The target is a bacterial DUF433 domain-containing protein.

Target sequence: MAILDWSQCPAVESVPGRLGGAWVFRNTRMPVSAVFENLEAGASIEEIIEQFDITREQINAVLEFAARSLDPAHATKSSVDAHSV

Starting binder: PSRAERRRESAEAIAEILFREYRRRNARYSGEPLSAEEAWEAFREALSGVVGDRARGLMEEVREIFFERVRRQ

Predicted starting complex, target first:
């Protein structure tokens, strides 16, 4: 299994000593897990964006980052740099 | 829309992202393609790093929609 390094996702951050190190959306106190819990409860993405001061782009960035795990070249520690575009 | 309908719409949006990446990956690969189950396991495990075990019902719905789309392709 490839190891996915969430510190590489620009939409999120983990702050030592805050919320047990939980991953939150950057510049917010909103845990990524809380967004998914709210979606499960029937909140719309639009409601979450307005209520929690996050963007649709941040939510999509999380999902797209997780989906990159299907492509081991993007999800591994092996270097795939921009020089080879 | 009801809460259940909105939850389904969210699950559909999530499954669409996974399905698009699954199709893109398999279209570029000339060897043995990634199975739908392998794709789901990788995606779920990756998301667990930030979501943990939360929202299990939503994720189960995403899984069902993803597999349904794979069957229909």

All structures and outcomes here are computational predictions, not measurements.

## Trial 1: Positions 50 and 58

V50N+L58W underperforms the starting binder in silico, leaving the start as the current lead. Binder V50, on helix 2, sits against target W6, W23 and V32, whereas N50 reaches only V32. On helix 3, W58 keeps the leucine's contacts and adds target F36. A polar side chain in an aromatic patch is the likely cost, though neither swap is tested alone.

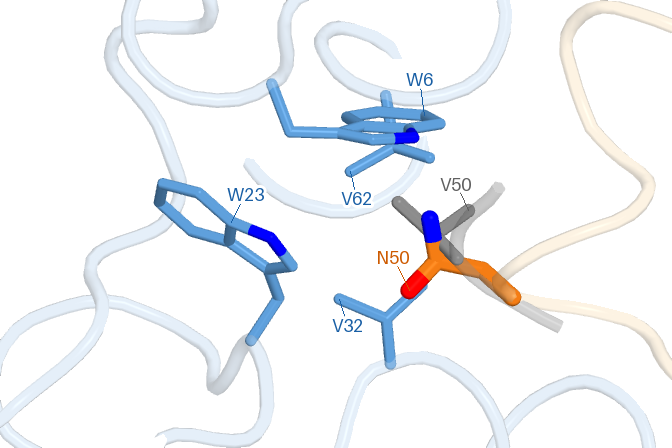
V50N beside target W6, W23 and V32, with the old side chain gray, the new one orange and target residues blue. Dashes in these pictures mark polar contacts in a single prediction; the text follows the consensus of the predictions, so the two can differ.

## Trial 2: Positions 9 and 54

E9R+R54G leaves predicted binding about the same. Binder position 9 has no lasting target contact either way. Glycine at loop position 54 gives up a salt bridge to target E37, while binder V50 gains a backbone hydrogen bond with target S33, possibly in compensation.

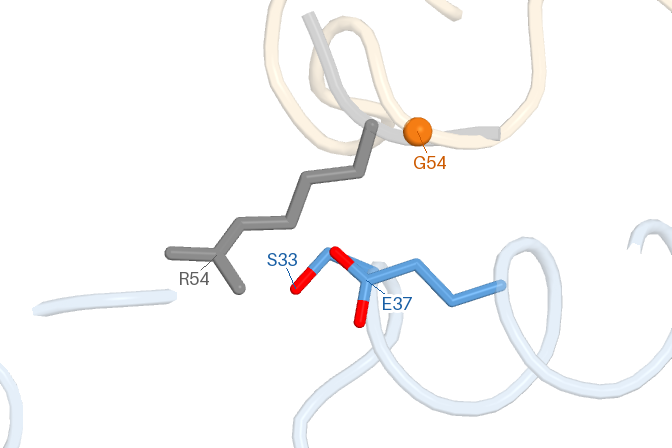
R54G near target S33 and E37.

## Trial 3: Positions 17 and 55

I17R+A55V comes out level with the current lead in the prediction. On helix 1, R17 still lies against target L63 and E64, adding a hydrogen bond to N60 and a salt bridge to E64. In the loop, V55 extends its reach from target F36 to E37 and E40. The extra contacts bring no evident benefit.

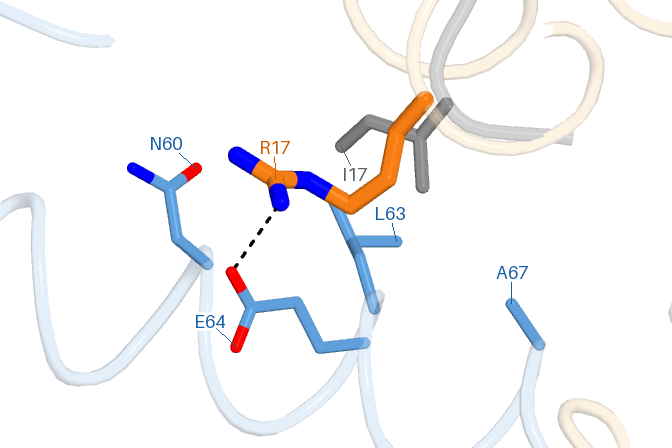
I17R among target N60, L63, E64 and A67.

## Trial 4: Positions 17 and 34

I17A+L34M makes little difference in silico. Binder A17 keeps target L63 but loses E64, and loop residue M34 meets target L70 as the leucine does. Position 17 appears tolerant of very different side chains.

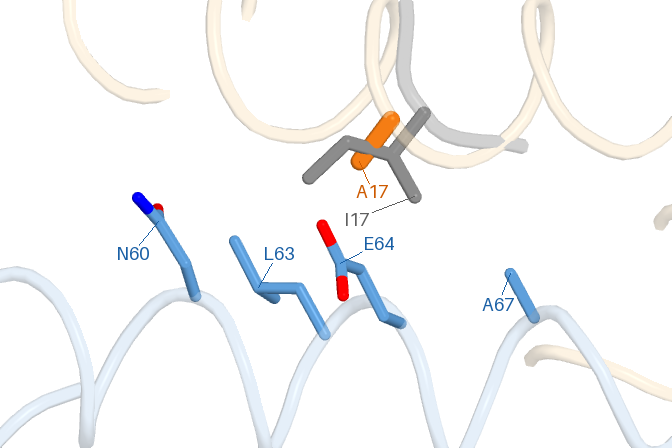
I17A among target N60, L63, E64 and A67.

## Trial 5: Positions 45 and 54

Predicted binding holds steady with E45V+R54G. Position 45, on helix 2, loses only a glancing contact with target M1. The salt bridge to target E37 again disappears as binder V50 gains its backbone bond to target S33.

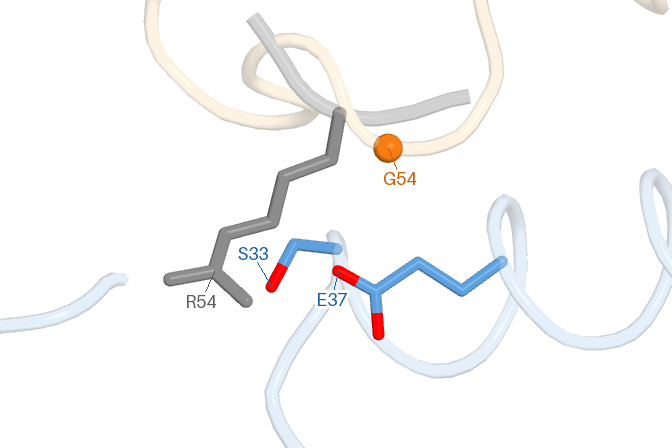
R54G alongside target S33 and E37.

## Trial 6: Positions 32 and 54

E32L+R54G is neither a better nor a poorer predicted binder. Loop position 32 has no stable hold on the target with either residue. The exchange of bonds seen with G54 recurs, and binder Y29 settles against target P72.

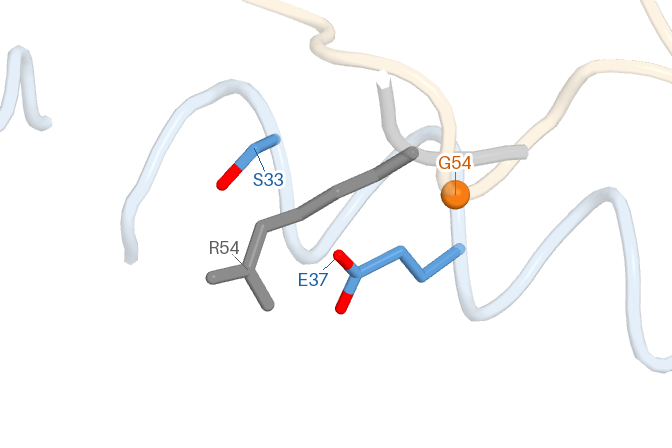
R54G with target S33 and E37.

## Trial 7: Positions 56 and 57

R56Y+G57R roughly matches the current lead in silico. At the start of helix 3, Y56 gains a backbone hydrogen bond to target E40, while R57 keeps the glycine's bond and also leans on E40. Because these bonds use the binder's backbone, the side chains may matter little.

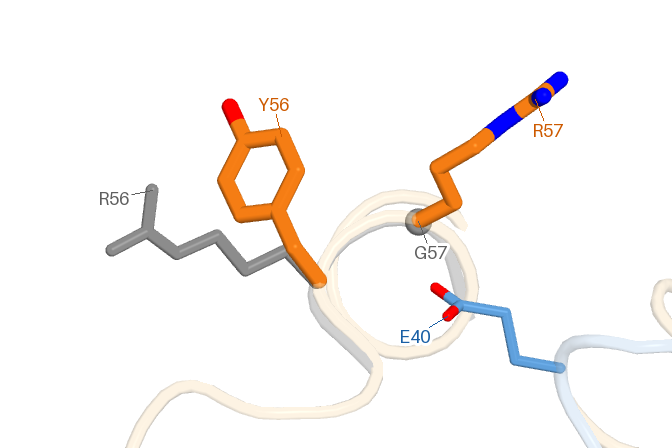
R56Y+G57R around target E40.

## Trial 8: Positions 4 and 58

A4R+L58F is predicted to leave binding essentially unchanged. Position 4 stays off the interface, and F58 retains target L39 and the backbone bond to E40 but no longer rests against E40. Binder R3, R7 and S10 gain hydrogen bonds to the target backbone, while R6 loses its own.

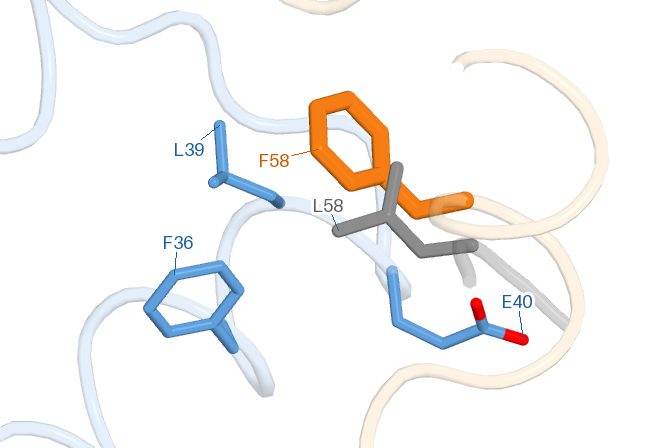
L58F beside target F36, L39 and E40.

## Trial 9: Positions 45 and 46

E45M+A46F ends about even in the prediction. On helix 2, F46 spreads from target A66 across L4, D5, W6, F65 and S69, while M45 makes no lasting contact. However, the backbone bond from position 46 to target W6 goes, and binder V50 loses target W23. These losses may cancel the wider coverage.

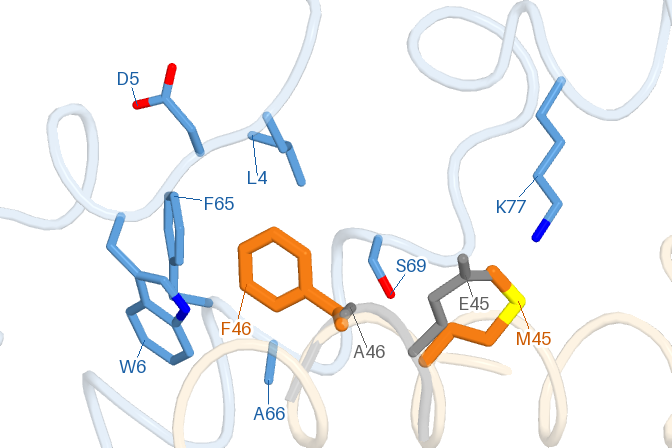
E45M+A46F with target L4, D5, W6, F65, A66 and S69.

## Trial 10: Positions 43 and 51

F43H+V51Y is a poorer predicted binder, so the start remains the current lead. On helix 2, F43 lies over target A66 and A67, whereas H43 meets A67 and L70. Y51 keeps target F36, but binder L47 loses that contact and V50 loses target W23. The more polar histidine, the bulkier tyrosine or both may disturb this hydrophobic face.

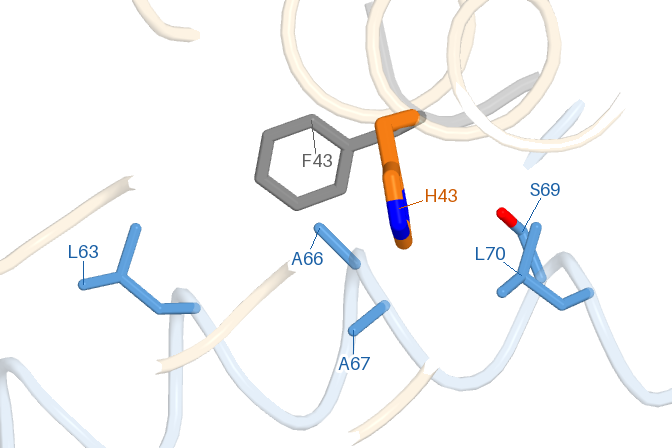
F43H near target A66, A67 and L70.

## Trial 11: Positions 25 and 50

R25A+V50W performs much like the current lead in silico. W50 keeps target W6, W23 and V32 and adds S33, while A25, on helix 1, loses a hydrogen bond to the backbone of target L70. Binder R6 and A46 also lose hydrogen bonds, perhaps balanced by L18 reaching target A67 and E21 pairing with target R68.

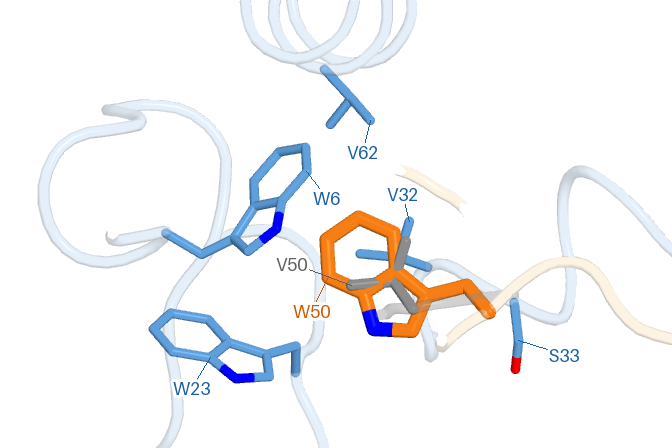
V50W among target W6, W23, V32 and S33, with the old binder overlaid on the new pose.

## Trial 12: Positions 13 and 49

A13L+G49H is predicted to boost binding, and both swaps pass into the current lead. On helix 2, G49 only grazes target W23, whereas H49 rests against W6. On helix 1, L13 brushes target I45, where alanine has no stable contact. Covering the tryptophan with a ring plausibly helps, but the two contributions cannot be separated.

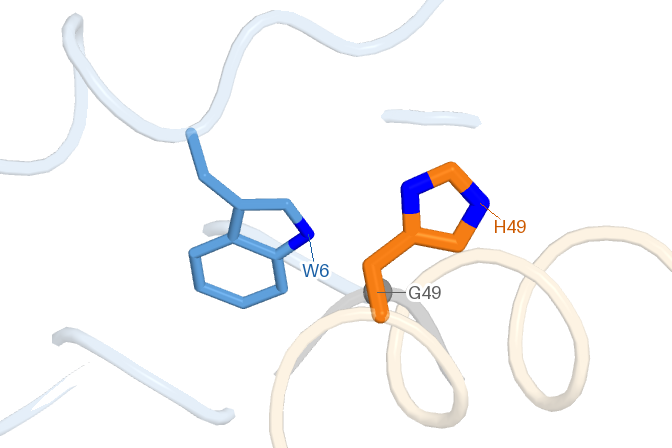
G49H beside target W6.

## Trial 13: Positions 39 and 50

A39M+V50F brings no clear predicted change from the new lead. On helix 2, M39 trades target L70 for A67, and F50 adds target S33 and F36 to the valine's contacts. Binder R7 and R24 gain salt bridges, but A55 and R56 lose contacts with target E40, as M59 does with target F36. Position 50 again accepts a large hydrophobic residue.

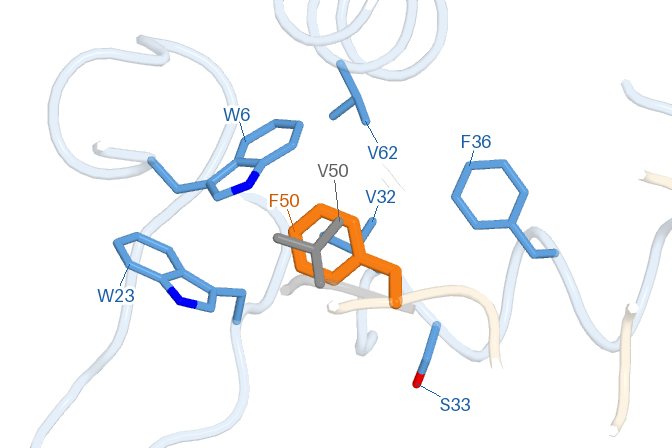
V50F among target W6, W23, V32, S33 and F36.

## Trial 14: Positions 3 and 13

R3Y+L13M is on par with the current lead in silico. Early in helix 1, Y3 replaces a hydrogen bond to the backbone of target A41 with packing against that residue. M13 engages target I45 more fully than leucine, without a net gain for the pair.

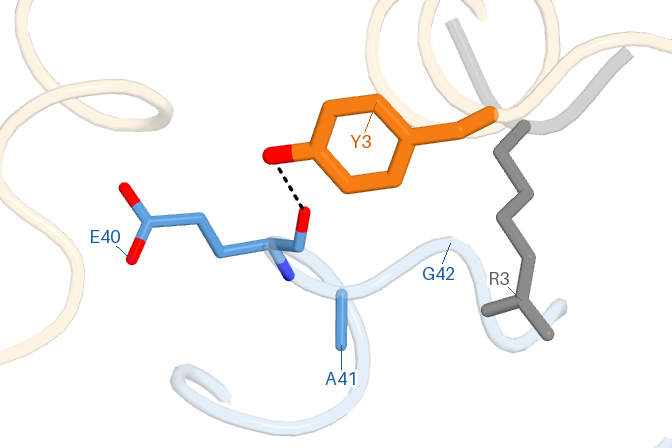
R3Y near target E40, A41 and G42.

## Trial 15: Positions 21 and 54

E21A+R54G comes out far ahead in the prediction and becomes the current lead. On helix 1, E21 lies against target A67, while A21 only skims A67 and L70. G54 gives up target S33 and the salt bridge to E37. Elsewhere, binder L18 gains target L70, Y29 meets target H74, and E32 hydrogen-bonds to that histidine, although M59 loses target F36.

Earlier pairs containing R54G are neutral, which points toward E21A. In the starting binder, E21 sits near the like-charged target D71, so removing it may ease repulsion and let nearby residues settle. This remains an inference, since E21A is never tested alone and the lead has changed since those pairs.

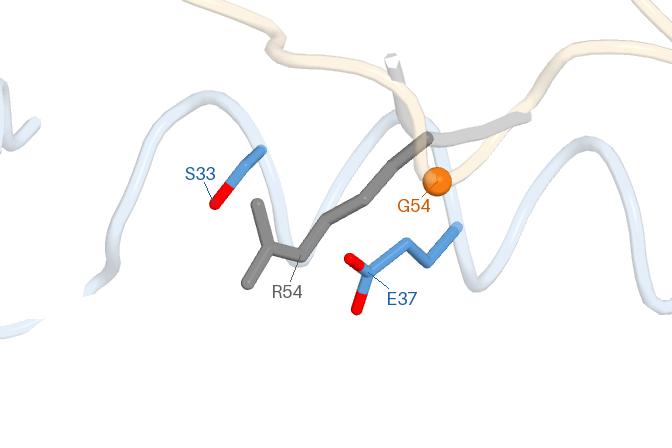
R54G next to target S33 and E37.

## Trial 16: Positions 10 and 46

S10N+A46V has little effect on predicted binding and is not kept. On helix 1, N10 adds hydrogen bonds to the backbone of target L39 and A43. V46 keeps the alanine's contacts and adds packing with target L4, W6 and F65. Possibly offsetting this, binder L47 exchanges target F36 and L63 for W6, and Y29 loses target H74.

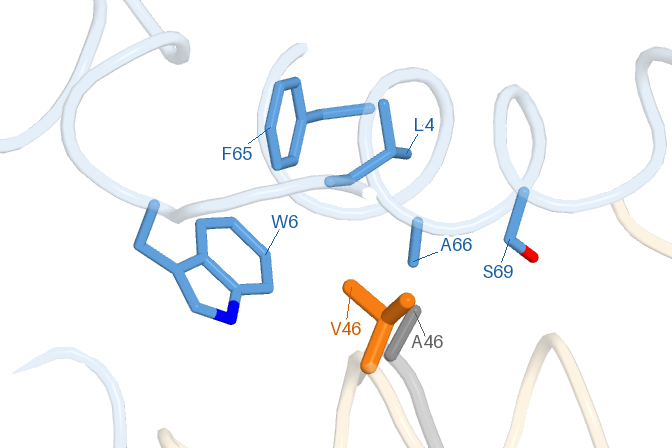
A46V among target L4, W6, F65, A66 and S69.

## The resulting design

The best design carries A13L+E21A+G49H+R54G and far outperforms the start in silico, with a confidently predicted interface.

Final binder: PSRAERRRESAELIAEILFRAYRRRNARYSGEPLSAEEAWEAFREALSHVVGDGARGLMEEVREIFFERVRRQ

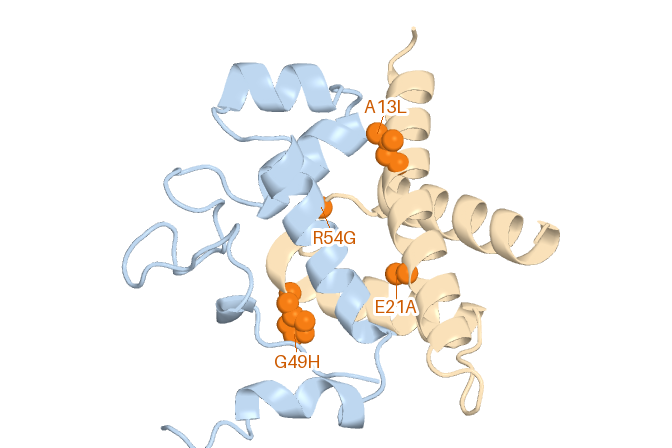
The final complex, with the target pale blue, the binder pale orange and side chains that differ from the start as orange spheres.

## What the target wants

The predictions favor a hydrophobic face on binder helix 2. F43, A46 and L47 cover target L63, A66 and A67, L47 and V51 meet target F36, and V50 fits against target W6, W23 and V32. Variants with valine, phenylalanine or tryptophan at 50 fare alike. Binder I14, L18 and L58 extend this surface to target L63, L70 and L39, respectively.

At the rim, the modelled backbone of binder 56 to 58 bonds to target E40, and binder R6 and R24 pair with target E47 and E64. The favored swaps are histidine at 49 with leucine at 13, and a small, uncharged alanine at 21 with glycine at 54. The salt bridge to target E37 appears dispensable.

The predictions argue against V50N+L58W and F43H+V51Y, which each combine added polarity with added bulk on the hydrophobic face, and probably against an acidic residue near target D71. Extra contacts alone are a poor guide: the variants with larger residues at 46 touch more of the target there, lose contacts nearby and show no predicted gain.